# Fitting a helical minibinder to a GntR family regulator

The starting design is an 82-residue minibinder that lays two helices against a putative GntR family transcriptional regulator from Amycolatopsis. All structures here are computer models, and every effect on binding is predicted from them rather than measured.

Target: MIAAQIRRRIDDGELKPGDRVPSIRKIEVEWQVAHATATKALSILRAEGLVEGIAGSGTVVAGGPGDRVARGNPRERIVRAAIEIADADGLDAVSMRAIADRLHGAAMSIYHHVKGRSELVVLMAETALAGVVPVDDAPHGRSRLESAAQSLWRAYRRHPWLARLGLDALRSVSPMVEYKEYVKCELIGRGADPVAVLRYHLLLHGLVRGLVANLFGEESASGASWWFDGEEKDLANEADDIFALGLRGLLDGLASGRVNKAKGRETR

Starting binder: SAQDQRDYQQFKRMLRRAVREGEHDNAVSVLESLFDQYLKLVAEGEGDDEDFEATVQEALSAAPPRLARRLRRKLEALRAAA

Modelled complex:
Amino acid sequence: MIAAQIRRRIDDGELKPGDRVPSIRKIEVEWQVAHATATKALSILRAEGLVEGIAGSGTVVAGGPGDRVARGNPRERIVRAAIEIADADGLDAVSMRAIADRLHGAAMSIYHHVKGRSELVVLMAETALAGVVPVDDAPHGRSRLESAAQSLWRAYRRHPWLARLGLDALRSVSPMVEYKEYVKCELIGRGADPVAVLRYHLLLHGLVRGLVANLFGEESASGASWWFDGEEKDLANEADDIFALGLRGLLDGLASGRVNKAKGRETR
Amino acid sequence: SAQDQRDYQQFKRMLRRAVREGEHDNAVSVLESLFDQYLKLVAEGEGDDEDFEATVQEALSAAPPRLARRLRRKLEALRAAA
Repeated sequence: MIAAQIRRRIDDGELKPGDRVPSIRKIEVEWQVAHATATKALSILRAEGLVEGIAGSGTVVAGGPGDRVARGNPRERIVRAAIEIADADGLDAVSMRAIADRLHGAAMSIYHHVKGRSELVVLMAETALAGVVPVDDAPHGRSRLESAAQSLWRAYRRHPWLARLGLDALRSVSPMVEYKEYVKCELIGRGADPVAVLRYHLLLHGLVRGLVANLFGEESASGASWWFDGEEKDLANEADDIFALGLRGLLDGLASGRVNKAKGRETR
Repeated sequence: SAQDQRDYQQFKRMLRRAVREGEHDNAVSVLESLFDQYLKLVAEGEGDDEDFEATVQEALSAAPPRLARRLRRKLEALRAAA
């Protein structure tokens, strides 16, 4: 078996971490097998974690010097470095200088892969919001709306700098476009008209962005203490519960509006 | 070095383009990179202060008032940190 032979060469050290394994075409020629057979052999090894794909370099033995992330394409490395800077020090700390310093490179090299800071911020948001559309099989209706709202909350909580992006900026962020459509479809399925859909998005994003800015923004702790008049609260531990309370109110309000809309008032 | 001088000239062109095309965040970012490249040339004994100042003044003159204010604030911050 082709996979077993390559596995043995990895196990006995003939193929070392980072070494290139035979390409699909080499496997076809050397073992006299069809393309599908060669592809399956590499997919077996990949599923076992023994090899990994490197864009432009083919397939290599996994477990090379702990730099698999560093071997990713340059654009992905730039975006991840920018996200790490923003997560640690806020969006204003993201600069081509700071990224170049973190990657041990020149700023001009970064401009070869991104057009400028505006594009970089969009790419950061696309990465941070990847997977924001839920993949679970929750029943249609409230459960899916809750799952979608929790997913949005988790993304913003993990990346508080997202709250600095206005709703207009998010229209260029592909996962957010998909998210908007996902939520719209669930709301329409519950009888929402276009105005109700708009109101829901405004309220949900207002809740998420407002809570993140107030609880995790650069000067959030000092602002929150003023509102509590000297009472000390650990708002970080309560953030999820505060969001859940707000979300419950929003979803309860939507259900009441639907019921009240069906009973329409006849006024003279 | 010759490469450092080529990179400096490229950043000058990028600043002009960003200002001309109304790319305000990009213009501010490029100004930072241009300043850093200028300082690198100064450290190598190849800096041209008059050319740098002329480039900045050209950008400020071409920029709309809001962008010009951002570029001035950015340059002041860069000089203070240098």

Binder helix 1 rests on the target's helical residues A107, M108 and Y111. Helix 2 also meets Y111, and makes polar contacts with the target's S95, R97, R117 and S118.

## The two contact helices

The first mutant combines F11Y and E32Q. Binder F11 packs against target A107, M108 and Y111, while binder E32 hydrogen-bonds to target S95 and leans on R97. When you put both edits into the binder, predicted affinity falls sharply. No reliable pose emerges, though the added hydroxyl may suit the greasy patch poorly.

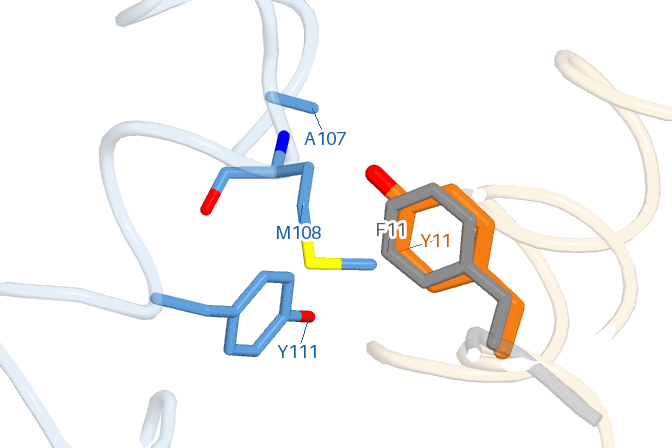
F11Y beside target A107, M108 and Y111, with the old side chain gray, the new one orange and target residues blue. Only one of the repeated predictions is pictured each time, with dashes for its possible hydrogen bonds; the text follows the consensus of the predictions, so the two can differ.

D7Q and D25E alter an aspartate resting on target M108 and another grazing R117 and S118. Against the best design so far, they greatly lower predicted affinity. The placement becomes uncertain, and the original contacts do not explain why.

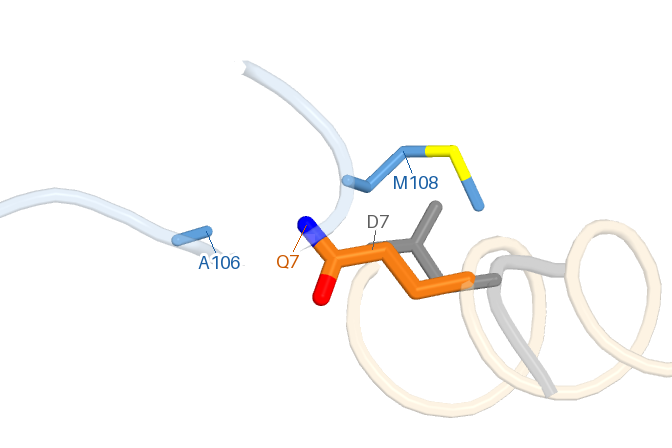
D7Q near target A106 and M108.

D7A and F11K change two neighbors of target M108. With them come S29L, at a serine hydrogen-bonded to target Y111, and L78F, at a leucine brushing R97. This mutant is predicted to be a far worse binder and has no dependable pose. Charge on the nonpolar patch and loss of the serine hydroxyl are both plausible costs.

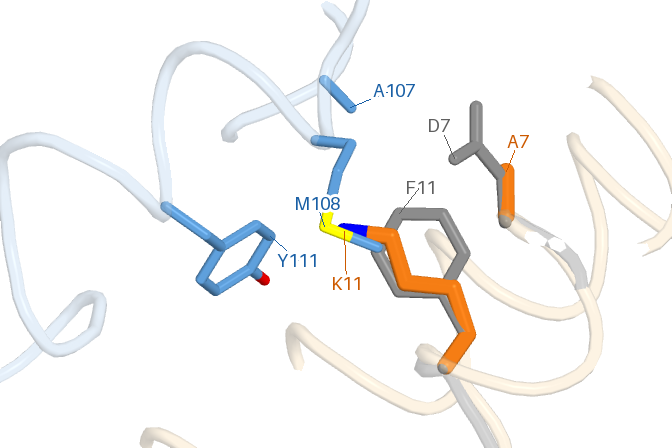
F11K and D7A overlaid on the earlier pose, with target A107, M108 and Y111.

F11P, D25T, E32D and L78M revisit the phenylalanine on the patch, the aspartate near target R117 and two residues beside R97. They leave the modelled hold much looser, with no settled pose. Proline tends to break helices, and D32 may be too short to reach target S95.

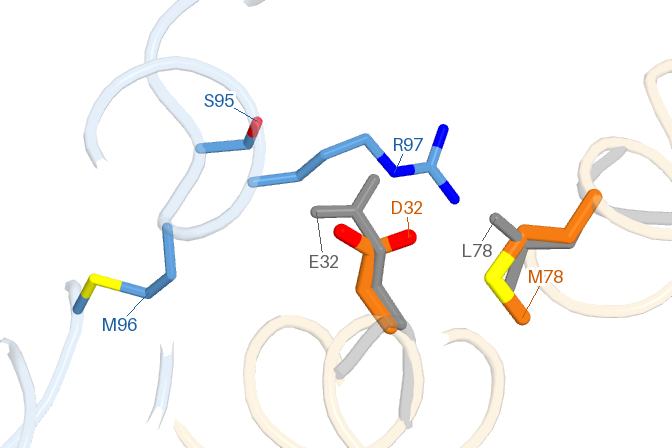
E32D and L78M overlaid on the earlier pose, with target S95, M96 and R97.

## Around target Y111 and R97

V30I enlarges a valine that packs against target Y111. When you make this edit, predicted affinity holds, and the starting design stays the best so far. Isoleucine touches the same tyrosine, so its extra carbon apparently adds little.

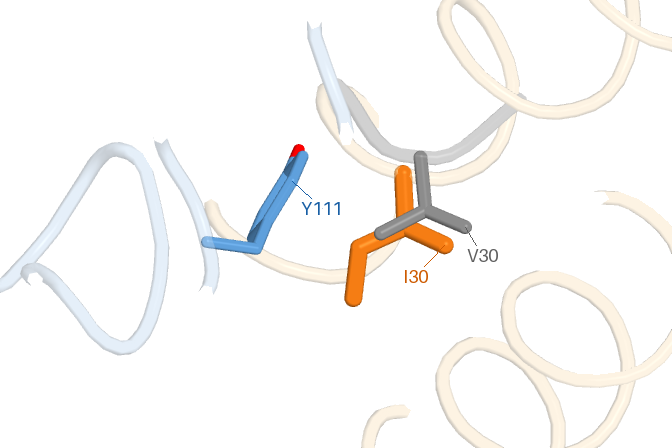
V30I beside target Y111.

F11T shrinks the side chain covering target A107, M108 and Y111, while E32W replaces the partner of S95 and R97. Relative to the best design so far, the pair cuts predicted affinity steeply. The model finds no convincing arrangement. Threonine probably covers too little of the patch, and tryptophan may crowd a polar site.

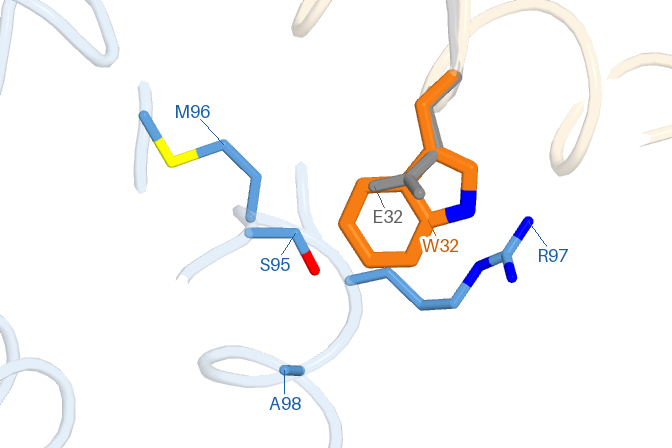
E32W overlaid on the earlier pose, with target S95, M96, R97 and A98.

N26K, S29I, S33Y and D36E all lie on helix 2. Binder N26 hydrogen-bonds to target S118 and to the backbone of R117 and S118, and S29 bonds to Y111. Binder S33 skims target M96, A107 and Y111, and D36 forms a salt bridge with R97. The mutant is predicted to bind far worse, and its position is unresolved. Likely liabilities include lost hydrogen bonds, added bulk and a lysine near target R117.

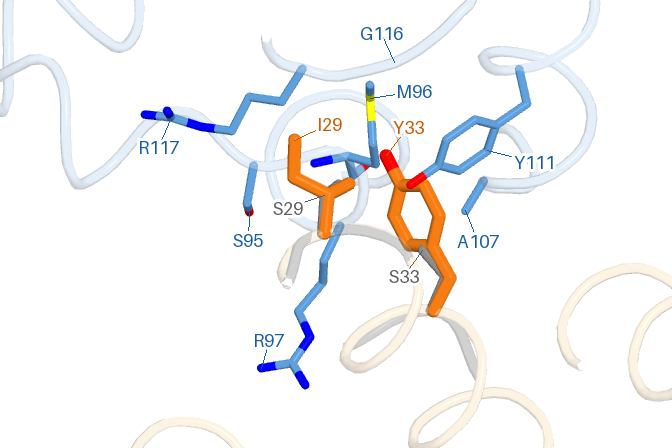
S33Y and S29I overlaid on the earlier pose, with target M96, A107, Y111 and R117.

E32Q now appears alone, removing the charge from the glutamate that meets target S95 and R97. It leaves the predicted hold looser. Q32 only grazes S95, while binder D36 gains packing against R97. In this setting, the charge may help keep the side chain in place.

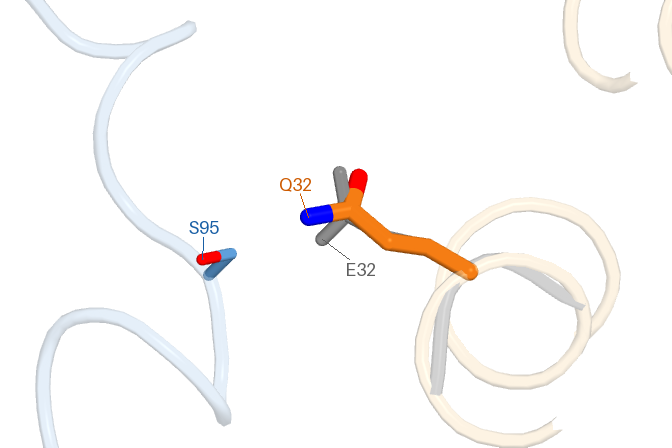
E32Q near target S95, with the old binder overlaid on the new pose.

Q10V and M14L alter residues lying on target M108, with M14 also touching Y111. They come with D25T, near target R117, and E32W, at the S95 contact. When you introduce all four, predicted affinity drops heavily. No pose is trustworthy, but branched side chains may fit around M108 less well than long, flexible ones.

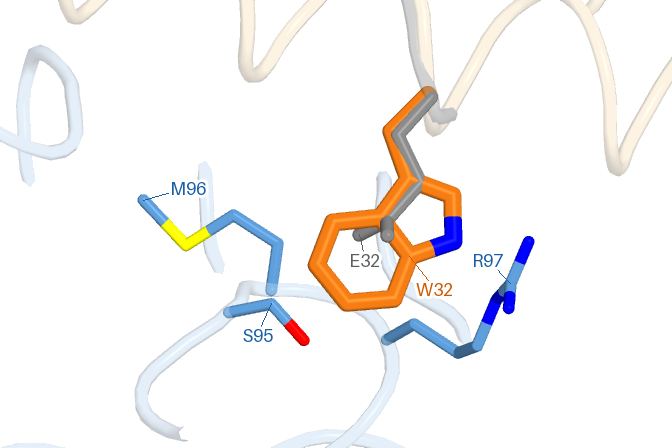
E32W overlaid on the earlier pose, with target S95, M96 and R97.

## From target G116 to S95

N26D changes the asparagine that rests on target G116 and hydrogen-bonds to R117 and S118. Against the best design so far, it raises predicted affinity greatly and is carried forward.

Aspartate keeps the same contacts, so the gain probably lies in their quality. Target R117 and S118 begin a helix just after the G116 loop, where backbone NH groups are typically exposed. A carboxylate accepts hydrogen bonds from such groups well, and its charge complements the nearby arginine.

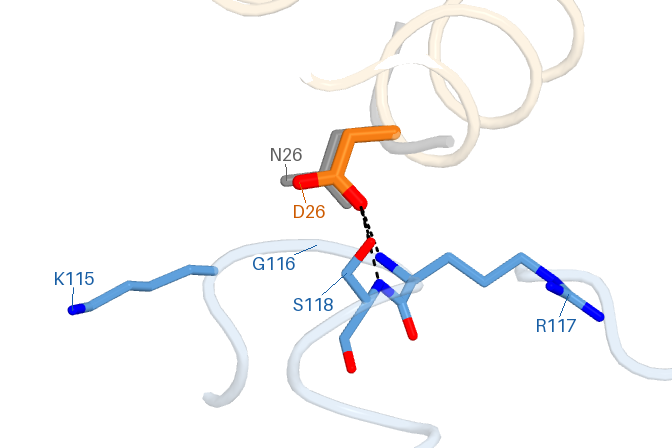
N26D beside target K115, G116, R117 and S118.

E23N, S29D, V30I and S33N are added to that design. Binder E23, in a loop, grazes target S118, and S29 bonds to Y111 and now packs against R117. Binder V30 rests on target Y111, which S33 only brushes. This mutant is predicted to be a better binder, and all four edits are kept.

D29 retains the Y111 bond, adds one to the target's M96 backbone and packs against S95, M96 and R117. N33 also bonds to Y111, and binder E32 gains a salt bridge with R97. I30 still touches Y111, while N23 has no lasting contact. The richer polar network is a likely explanation, though no single edit can take the credit.

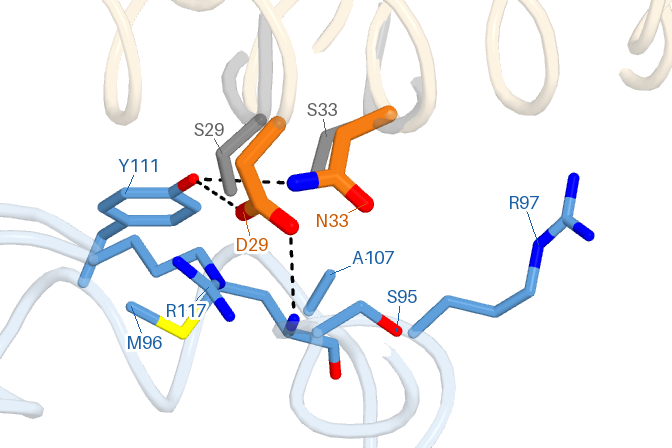
S29D and S33N among target S95, M96, R97, Y111 and R117.

E32Q returns, now replacing a glutamate salt-bridged to target R97. It is paired with L60E, at a helix 3 leucine with no stable target contact. The pair leaves the predicted hold tighter, and both edits are carried forward.

Q32 gives up the salt bridge but still packs against R97 and hydrogen-bonds to S95, while E60 stays off the interface. Since E32Q alone lowered predicted affinity earlier, the gain may reflect its new neighbors or an indirect effect of L60E.

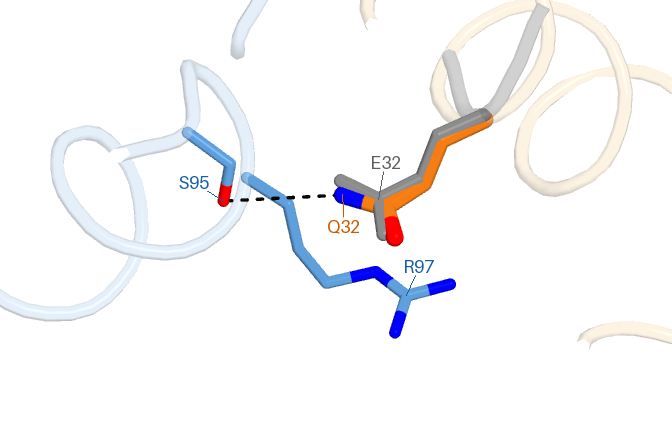
E32Q beside target S95 and R97.

## The M108 patch and the R97 edge

F11Q replaces the ring on target A107, M108 and Y111, and D36A removes a salt bridge to R97. When you put these into the best design so far, predicted affinity plunges. No clear pose remains, and losing either nonpolar packing or the charge pair could be responsible.

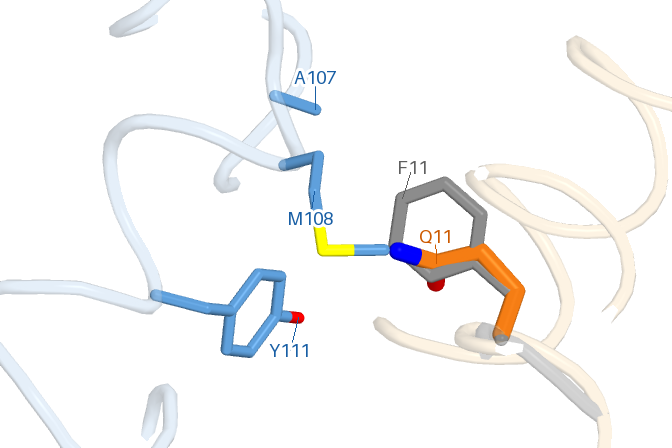
F11Q overlaid on the earlier pose, with target A107, M108 and Y111.

M14F changes the methionine against target M108 and Y111, while L67E changes a helix 4 leucine without steady target contact. From the same baseline, they lower predicted affinity markedly. The model cannot place this mutant with certainty. A rigid ring may fit poorly, or the new charge may disturb the binder's fold.

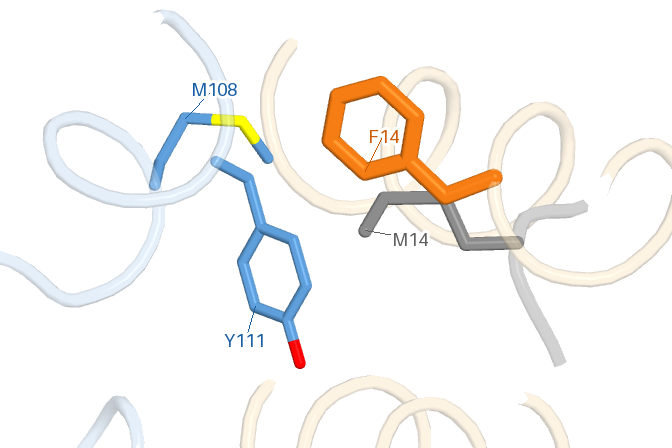
M14F beside target M108 and Y111.

Q32Y and D36E alter the glutamine bonded to target S95 and the aspartate paired with R97. This mutant is predicted to bind far worse than the best design so far. Y32 packs against S95 and R97, and E36 against R97, but the hydrogen bond and salt bridge are gone. Packing alone seems a poor substitute.

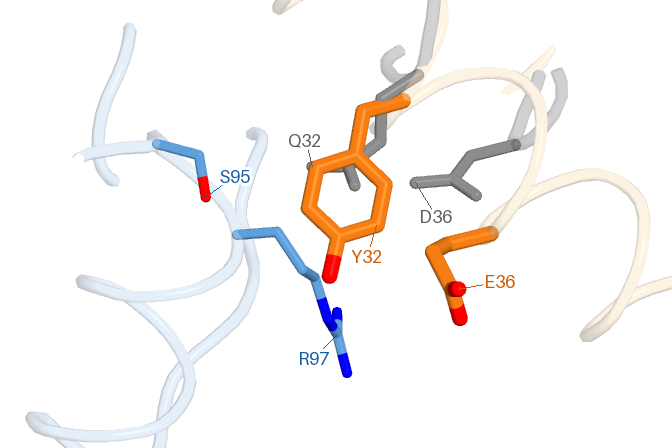
Q32Y and D36E beside target S95 and R97.

## What the target wants

The best design overall carries E23N, N26D, S29D, V30I, E32Q, S33N and L60E. It is predicted to bind far better than the start, with a confidently modelled interface.

Final binder: SAQDQRDYQQFKRMLRRAVREGNHDDAVDILQNLFDQYLKLVAEGEGDDEDFEATVQEAESAAPPRLARRLRRKLEALRAAA

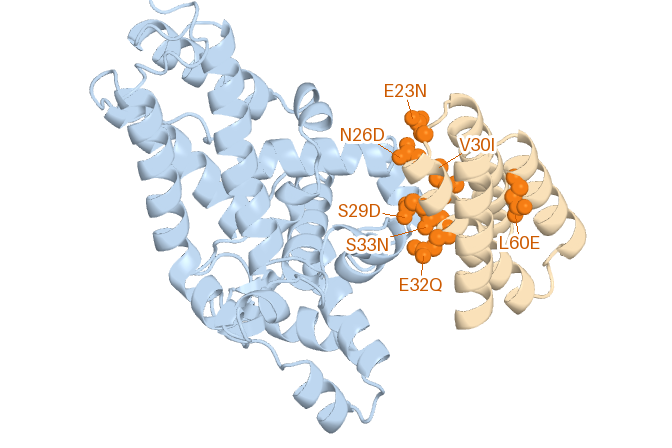
The final complex, with the target pale blue, the binder pale orange and changed side chains as orange spheres.

The predictions favor nonpolar F11 and M14 on helix 1, covering target M108 and Y111, with D7 and Q10 flanking M108. Every mutant that changed these positions fared much worse, though always with several edits at once.

On helix 2, they favor compact polar side chains. The clearest preference is aspartate at 26, facing the backbone of target R117 and S118. Binder D29 and N33 hydrogen-bond to target Y111, while D25 and D36 form salt bridges with R117 and R97. Position 32 suits glutamate or glutamine, depending on context, and position 30 tolerates valine or isoleucine.

The predictions argue against replacing the F11 ring, putting aromatic bulk at 32, or trading helix 2's hydrogen bonds and salt bridges for packing alone.